The target is an ANTAR domain-containing protein from an unclassified Streptomyces, possibly just one domain of it: MQPDACEPQSAPDATEASEAQAALETEIARLRDSMGARAGIDQAVGVILTMGRMTPAEAWDVLREVSMRTDVTVRQVARQLVEYARSGELPRPVRDELERQVMRRGPDGR

The starting design is a 71-residue minibinder: MSEEEKREAMRKRIEAKIERTLRELARLEREIEEAVEAGKSEEEIRRLIRKYRRAQVRLYYLYGLEFIVSN

Structure prediction before any mutation:
Amino acid sequence: MQPDACEPQSAPDATEASEAQAALETEIARLRDSMGARAGIDQAVGVILTMGRMTPAEAWDVLREVSMRTDVTVRQVARQLVEYARSGELPRPVRDELERQVMRRGPDGR
Amino acid sequence: MSEEEKREAMRKRIEAKIERTLRELARLEREIEEAVEAGKSEEEIRRLIRKYRRAQVRLYYLYGLEFIVSN
Repeated sequence: MQPDACEPQSAPDATEASEAQAALETEIARLRDSMGARAGIDQAVGVILTMGRMTPAEAWDVLREVSMRTDVTVRQVARQLVEYARSGELPRPVRDELERQVMRRGPDGR
Repeated sequence: MSEEEKREAMRKRIEAKIERTLRELARLEREIEEAVEAGKSEEEIRRLIRKYRRAQVRLYYLYGLEFIVSN
């Protein structure tokens, strides 16, 4: 006697199950990307958080926007921000865009 | 305690919390990869991802605090 012999083979939600699995796989892939660059990116997010009193999600948005608008990779922007925290030096293209993005999210920010 | 000693004690506490959080993140990374390889349920994997995300957010704030204390 097999107490659990039948595999769940529900047909009614096959499309939803496929979409849920695809969403999970996308989330895992995104997580793996952040794991590979974690040390620099996490520090950069922490620094950005202090500049504008923003949420982590907003700080990530700043990082992505600076990367996109300057054509500098997210990892390189993060590295420059970690070095900025140590030395006070930040390359002008990244500095100008960072200030712009933080200002968008200031005390009256949205 | 002197001001220097108070600041150093605070820095050490922050660093200890960062270290513990990094170890937690490393452990969760392994658990997530193992769960994926083992074909664990979507719910089990999402539970681990939620734990990872919470620890990651904690790490963000700890790095921010470290930056403030160091500057």

The binder lays two helices against the target. Its first helix meets target Arg32, Met35 and Arg38. Its second runs along target Leu24, Glu27 and Leu31, then brings several aromatic side chains to a patch that includes target Asp42, Val47, Thr50 and Trp60.

All structures and outcomes here come from a structural model, so they are plausible predictions that no experiment has checked. Mutations are always in the binder, and each variant is compared with the working design, the best one so far.

## Variant 1

The first mutations are Y63H/E66F. Binder Tyr63 rests on target Asp42 and Gln43, while Glu66 has no steady partner. The variant is predicted to bind worse and is set aside. The model cannot place it reliably, so contacts offer no explanation.

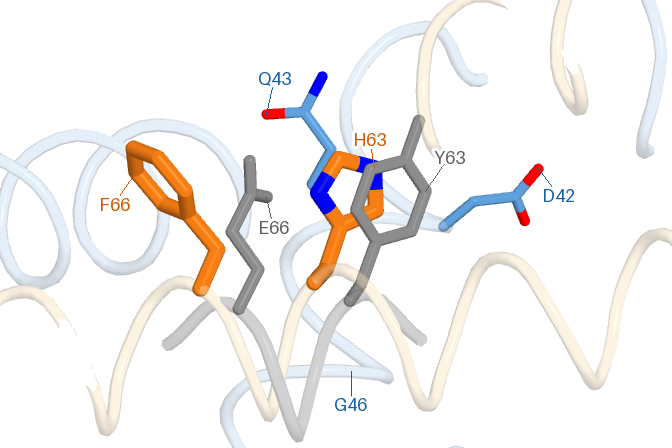
Y63H/E66F near target Asp42, Gln43 and Gly46, with old side chains gray, new ones orange and target residues blue. The close-ups each come from a single predicted structure, whose polar contacts are dashed; the text counts only contacts that most of the models share.

## Variant 2

L59P/Y60R/Y61W changes three neighbors. Binder Leu59 touches target Asp42, Tyr60 packs against target Asp42, Val45, Pro56 and Trp60 and hydrogen-bonds to the last, and Tyr61 meets target Leu49 and Pro56. This variant ranks far lower, with no dependable pose. Proline may disrupt the helix, and arginine is a poor substitute for a packed ring.

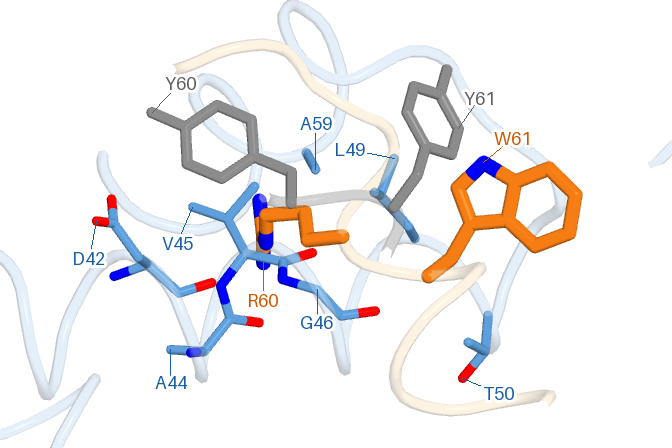
Y60R/Y61W laid onto the earlier pose, near target Asp42, Val45, Leu49 and Thr50.

## Variant 3

In E29W/Q56H/F67W, binder Glu29 starts out against target Met35, salt-bridged to target Arg38. Gln56 grazes target Ser34 and Asp42, and Phe67 sits on target Val47, Thr50 and Ala85. Predicted binding is worse, and the placement uncertain. The lost charge pair or the bulk of two tryptophans could be responsible.

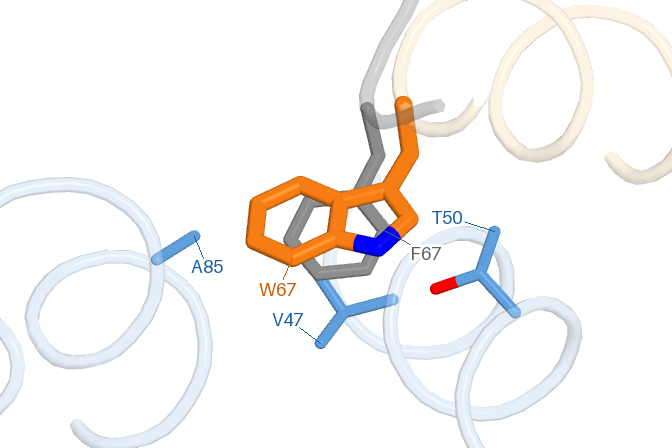
F67W beside target Val47, Thr50 and Ala85.

## Variant 4

E33I/Y63L replaces binder Glu33, which pairs with target Arg32, and Tyr63, which lies on target Asp42 and Gln43. The result ranks far lower and has no clear pose. Purely hydrocarbon side chains probably suit these polar partners poorly.

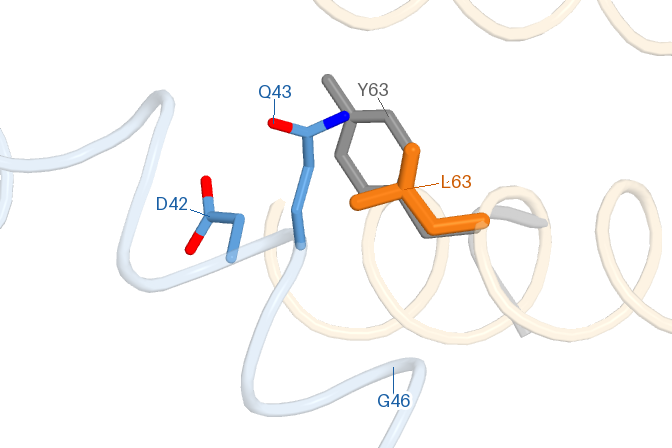
Y63L laid onto the earlier pose, near target Asp42, Gln43 and Gly46.

## Variant 5

R53Q/Y61K alters binder Arg53, salt-bridged to target Glu27, and Tyr61, packed on target Leu49 and Pro56. The model predicts worse binding and settles on no arrangement. A charged lysine facing that nonpolar pair is one possible cause.

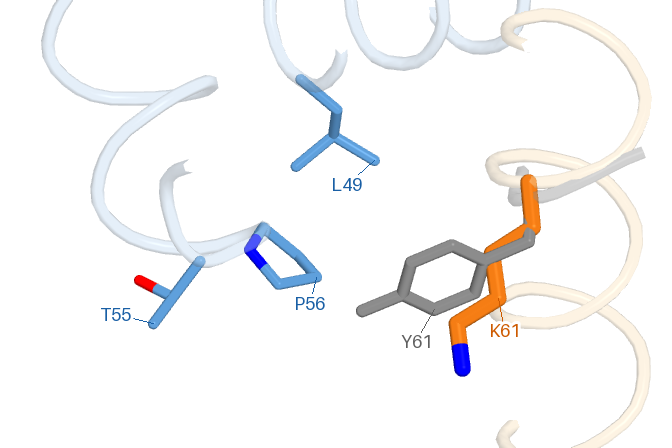
Y61K beside target Leu49, Thr55 and Pro56.

## Variant 6

I32L/R53W changes binder Ile32, which just brushes target Leu31, and Arg53, the partner of target Glu27. The ranking is about the same, so the starting design stays.

Leu32 now packs on target Leu31, while Trp53 finds no steady contact. Binder Ile45 gains target Ile28, and Gln56 hydrogen-bonds to target Asp42. Either these gains offset the lost salt bridge or it contributes little.

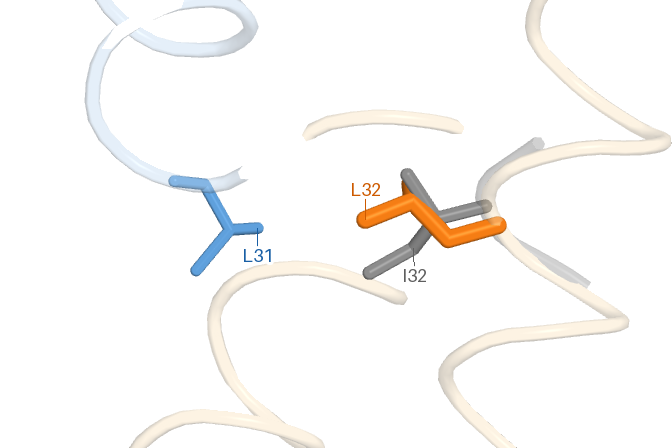
I32L beside target Leu31.

## Variant 7

Y63H/E66F/F67H acts on binder Tyr63, against target Asp42 and Gln43, the unpartnered Glu66, and Phe67, against target Val47, Thr50 and Ala85. It is predicted to bind far better and becomes the working design.

The pose shifts. His63 packs on and hydrogen-bonds to target Trp60, Phe66 covers target Ala57 and Glu58, and His67 hydrogen-bonds to target Asp61 while packing on it and Glu65. Binder Glu15 gains target Thr55, with a hydrogen bond, and Ala57. Meanwhile binder Leu59 and Tyr60 leave target Asp42, and Tyr52 leaves target Met35.

Only F67H separates this from variant 1, so it makes the difference when the other two mutations are present. Histidine can both pack and donate a hydrogen bond, which probably suits this acidic surface as phenylalanine cannot.

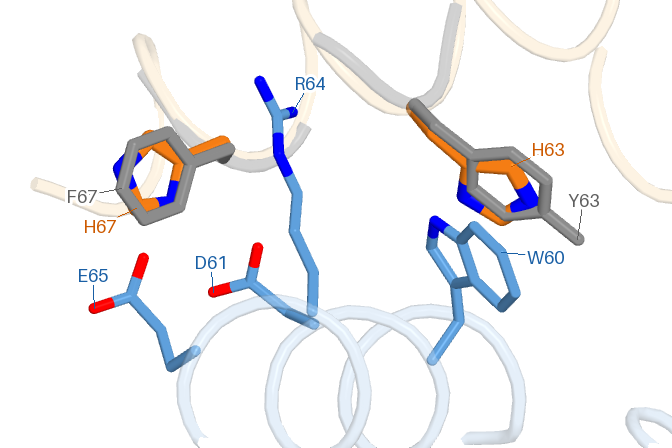
F67H and Y63H near target Trp60, Asp61, Arg64 and Glu65, with the old binder laid onto the new pose.

## Variant 8

R11K/A26D changes binder Arg11, which has no steady contact, and Ala26, which barely reaches target Arg38. The variant ranks higher, and both mutations join the working design.

Lys11 forms a salt bridge with target Glu58, and Asp26 forms one with target Arg38. Binder Arg46 also pairs with target Glu27, and Asn71 hydrogen-bonds to target Arg104. Better charge matching is the likely reason, though neither mutation can be credited alone.

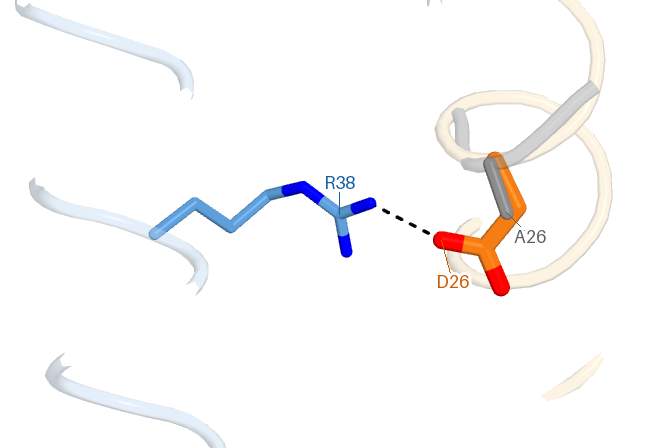
A26D beside target Arg38.

## Variant 9

E19R/I32A replaces binder Glu19, which lacks a steady partner, and Ile32, now packed on target Leu31 and Met35. Predicted binding is essentially unchanged, and the working design stays.

Arg19 finds no partner either, and Ala32 only grazes target Leu31. Binder Arg46 loses its salt bridge, but Glu33 packs onto target Arg32 and Met35, perhaps making up for the smaller side chain next door.

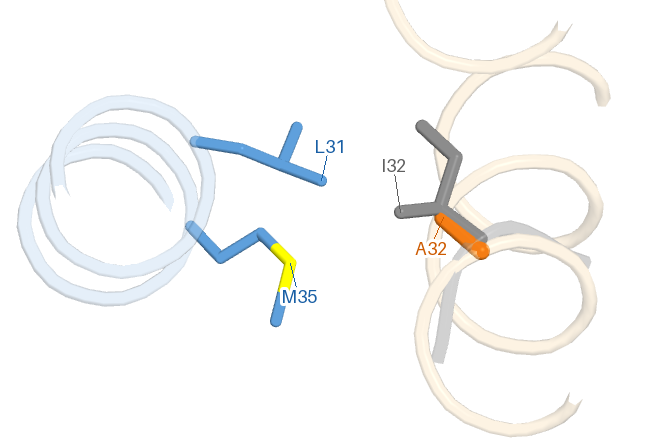
I32A beside target Leu31 and Met35.

## Variant 10

Before D26N/Y52H/H67Y, binder Asp26 pairs with target Arg38, Tyr52 packs on target Leu31, and His67 engages target Asp61 and Glu65. The variant is predicted to bind far worse.

Asn26 keeps a hydrogen bond to target Arg38, and His52 still touches target Leu31. Tyr67 packs on target Asp61 and Arg64, hydrogen-bonding to Glu65 instead. The binder's Arg46 salt bridge and Asn71 hydrogen bond disappear. Several weakened polar contacts may add up.

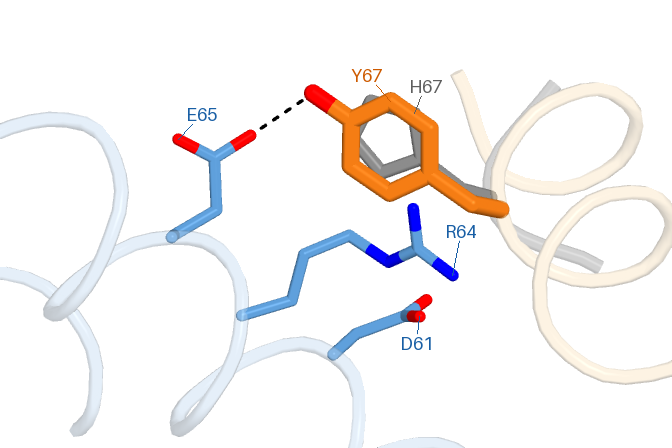
H67Y beside target Asp61, Arg64 and Glu65.

## Variant 11

E29M/Y52M puts methionine in place of binder Glu29, which contacts target Met35 and Arg38, and Tyr52, which lies on target Leu31. It ranks far lower, and its position on the target is uncertain. Methionine plausibly replaces neither the charge of one nor the rigid ring of the other.

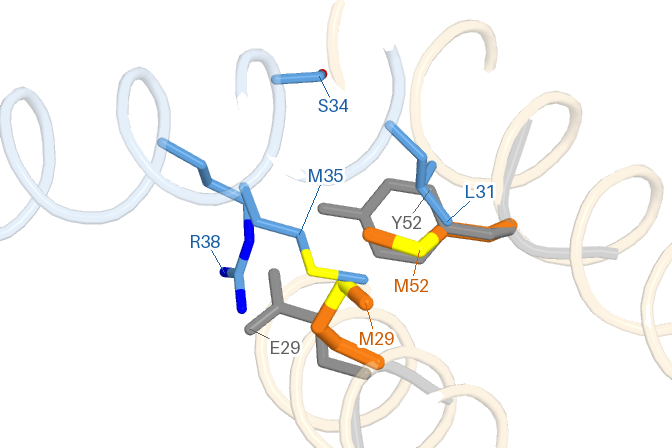
E29M/Y52M laid onto the earlier pose, near target Leu31, Ser34, Met35 and Arg38.

## Variant 12

Next comes E15Q/I49K/Q56N. Binder Glu15 hydrogen-bonds to target Thr55 and touches Ala57, close to the like-charged target Glu58. Ile49 packs on target Glu27 and Leu31, and Gln56 hydrogen-bonds to target Ser34. Far worse binding is predicted, with no reliable pose. Any relief of repulsion may be outweighed by placing lysine against leucine or shortening a hydrogen-bonding side chain.

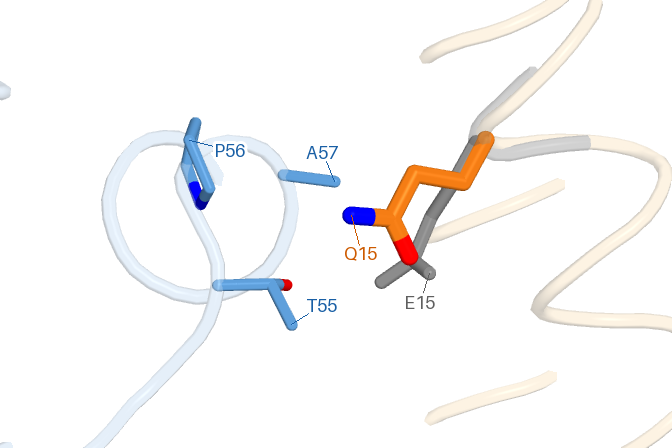
E15Q laid onto the earlier pose, near target Thr55, Pro56 and Ala57.

## Variant 13

I32L/H63Y/H67L changes binder Ile32, on target Leu31 and Met35, His63, on target Trp60, and His67, on target Asp61 and Glu65. The variant ranks far lower and cannot be placed with confidence. Since position 32 has tolerated other changes, suspicion falls on the lost histidines. Leucine cannot hydrogen-bond to target Asp61.

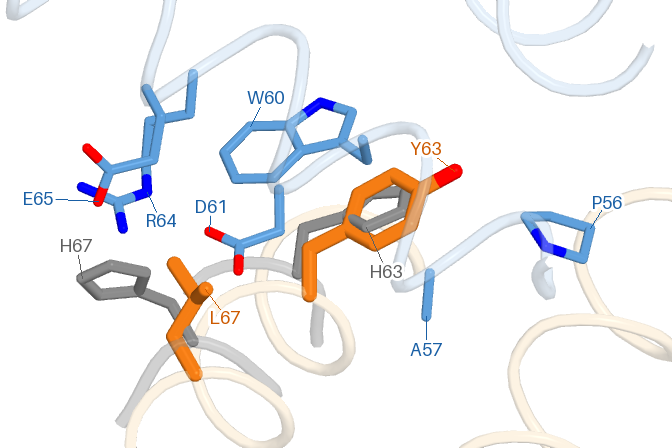
H67L and H63Y near target Trp60, Asp61, Arg64 and Glu65.

## Variant 14

E19L/Y52L/H63I replaces the binder's unpartnered Glu19, Tyr52 on target Leu31, and His63 on target Trp60. It is predicted to bind far worse, with no settled pose. Branched side chains may fit less well where two flat rings sat.

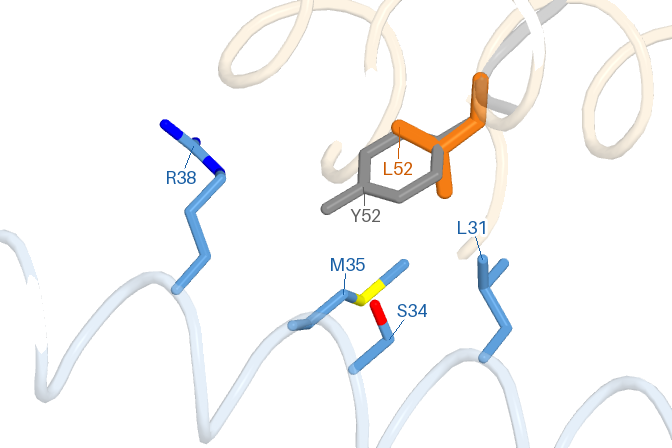
Y52L laid onto the earlier pose, near target Leu31, Ser34, Met35 and Arg38.

## Variant 15

D26E/I32V lengthens binder Asp26, paired with target Arg38, and shortens Ile32, packed on target Leu31 and Met35. It ranks about level with the working design, which is kept.

Glu26 barely reaches target Arg38, and Val32 retains only target Leu31. Binder Glu33 picks up target Met35, while Arg53 trades its salt bridge for a hydrogen bond to target Ser34. Individual salt bridges here seem dispensable when neighbors can adjust.

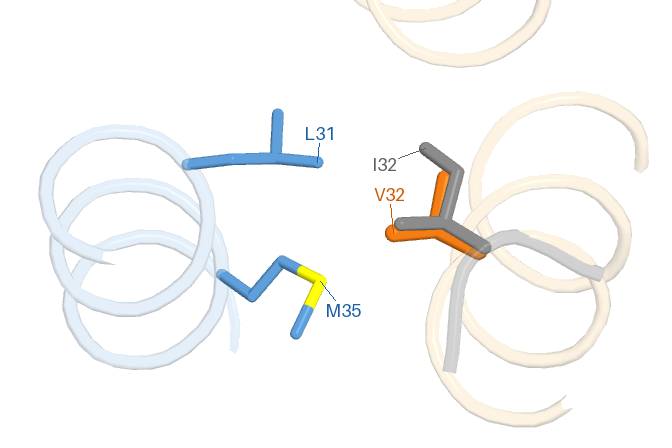
I32V beside target Leu31 and Met35.

## Variant 16

E19Q/R46F/F66E alters the binder's free Glu19, Arg46, which packs on target Leu24 and pairs with Glu27, and Phe66, which covers target Ala57 and Glu58. The ranking drops sharply, and no trustworthy pose emerges. A charge pair is removed, and glutamate at 66 would probably be repelled by target Glu58.

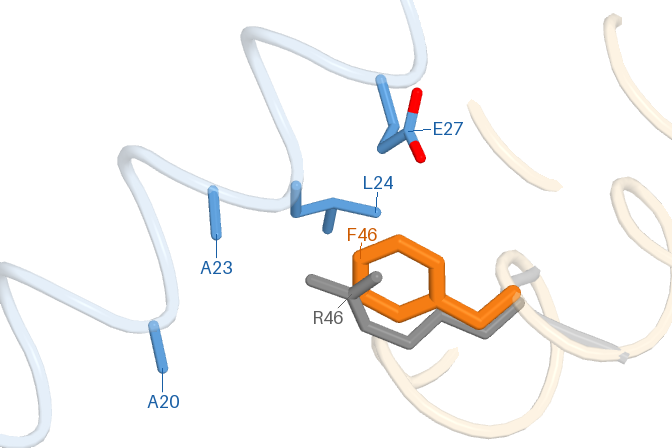
R46F beside target Ala20, Ala23, Leu24 and Glu27.

## Variant 17

E19W/D26Y/F66H changes binder Glu19, without a steady contact, Asp26, paired with target Arg38, and Phe66, on target Ala57 and Glu58. The prediction is for far worse binding.

Trp19 reaches target Pro56, Tyr26 hydrogen-bonds to target Asp42, and His66 keeps the old partners. Binder Lys11 packs on target Glu58, while Glu15 loses target Ala57. These contacts do not clearly explain the drop, though the lost charge at 26 and a more polar ring at 66 may contribute.

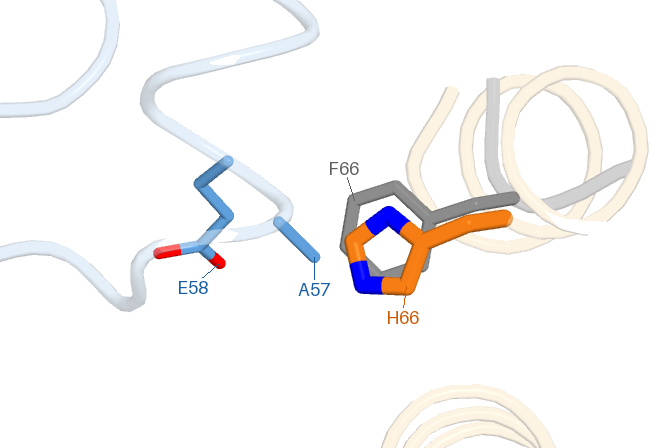
F66H beside target Ala57 and Glu58.

## Variant 18

L25F/R53S/H63Y replaces binder Leu25, against target Arg38, Arg53, packed on and salt-bridged to target Glu27, and His63, against target Trp60. This variant ranks far lower.

Phe25 and Tyr63 keep the old partners, Ser53 has none, and binder Tyr52 regains target Met35. The obvious loss is at 53, but variants 6 and 15 gave up that salt bridge without a net penalty, so the larger rings may share the blame.

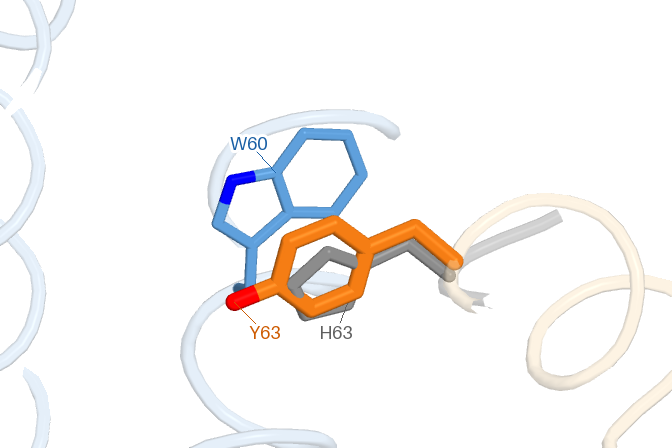
H63Y beside target Trp60.

## What the target wants

The best design overall is variant 8, which carries R11K/A26D/Y63H/E66F/F67H and is predicted, with a confident interface, to bind far better than the start: MSEEEKREAMKKRIEAKIERTLRELDRLEREIEEAVEAGKSEEEIRRLIRKYRRAQVRLYYLHGLFHIVSN

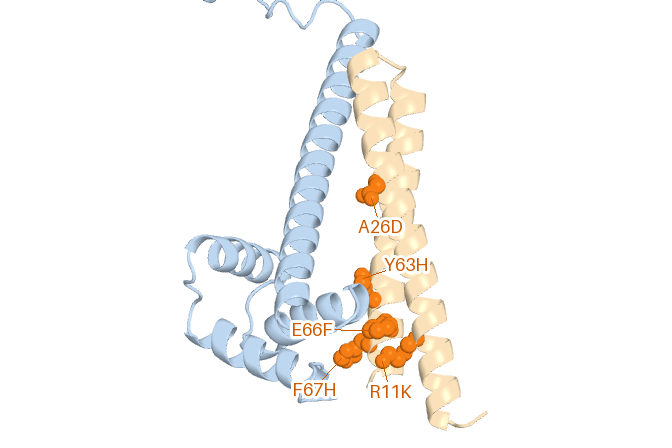
The final complex, with the target pale blue, the binder pale orange and side chains that differ from the start as orange spheres.

The predictions favor three rings near the end of the binder's second helix: histidine at 63 against target Trp60, phenylalanine at 66 over target Ala57 and Glu58, and histidine at 67 bonded to target Asp61. The evidence is most direct for position 67. Every later variant that replaces one of these ranks far lower, although always alongside other mutations.

Along the other part of the site, the favored design packs binder Ile45, Ile49 and Tyr52 against target Ile28 and Leu31. Around them it matches charges, with acids at 26 and 29 for target Arg38 and at 33 for target Arg32, arginines at 46 and 53 for target Glu27, and lysine at 11 for target Glu58. Binder Glu15, Gln56 and Asn71 add hydrogen bonds to target Thr55, Ser34 and Arg104. Position 32 accepts nonpolar side chains of several sizes, and some salt bridges can be lost at little predicted cost.

The predictions argue against proline within the second helix, new charges facing nonpolar residues, an acid at 66, and giving up the ring at 52 or the charges at 26 and 29. Each of these cautions rests on combined mutations, so its individual weight remains uncertain.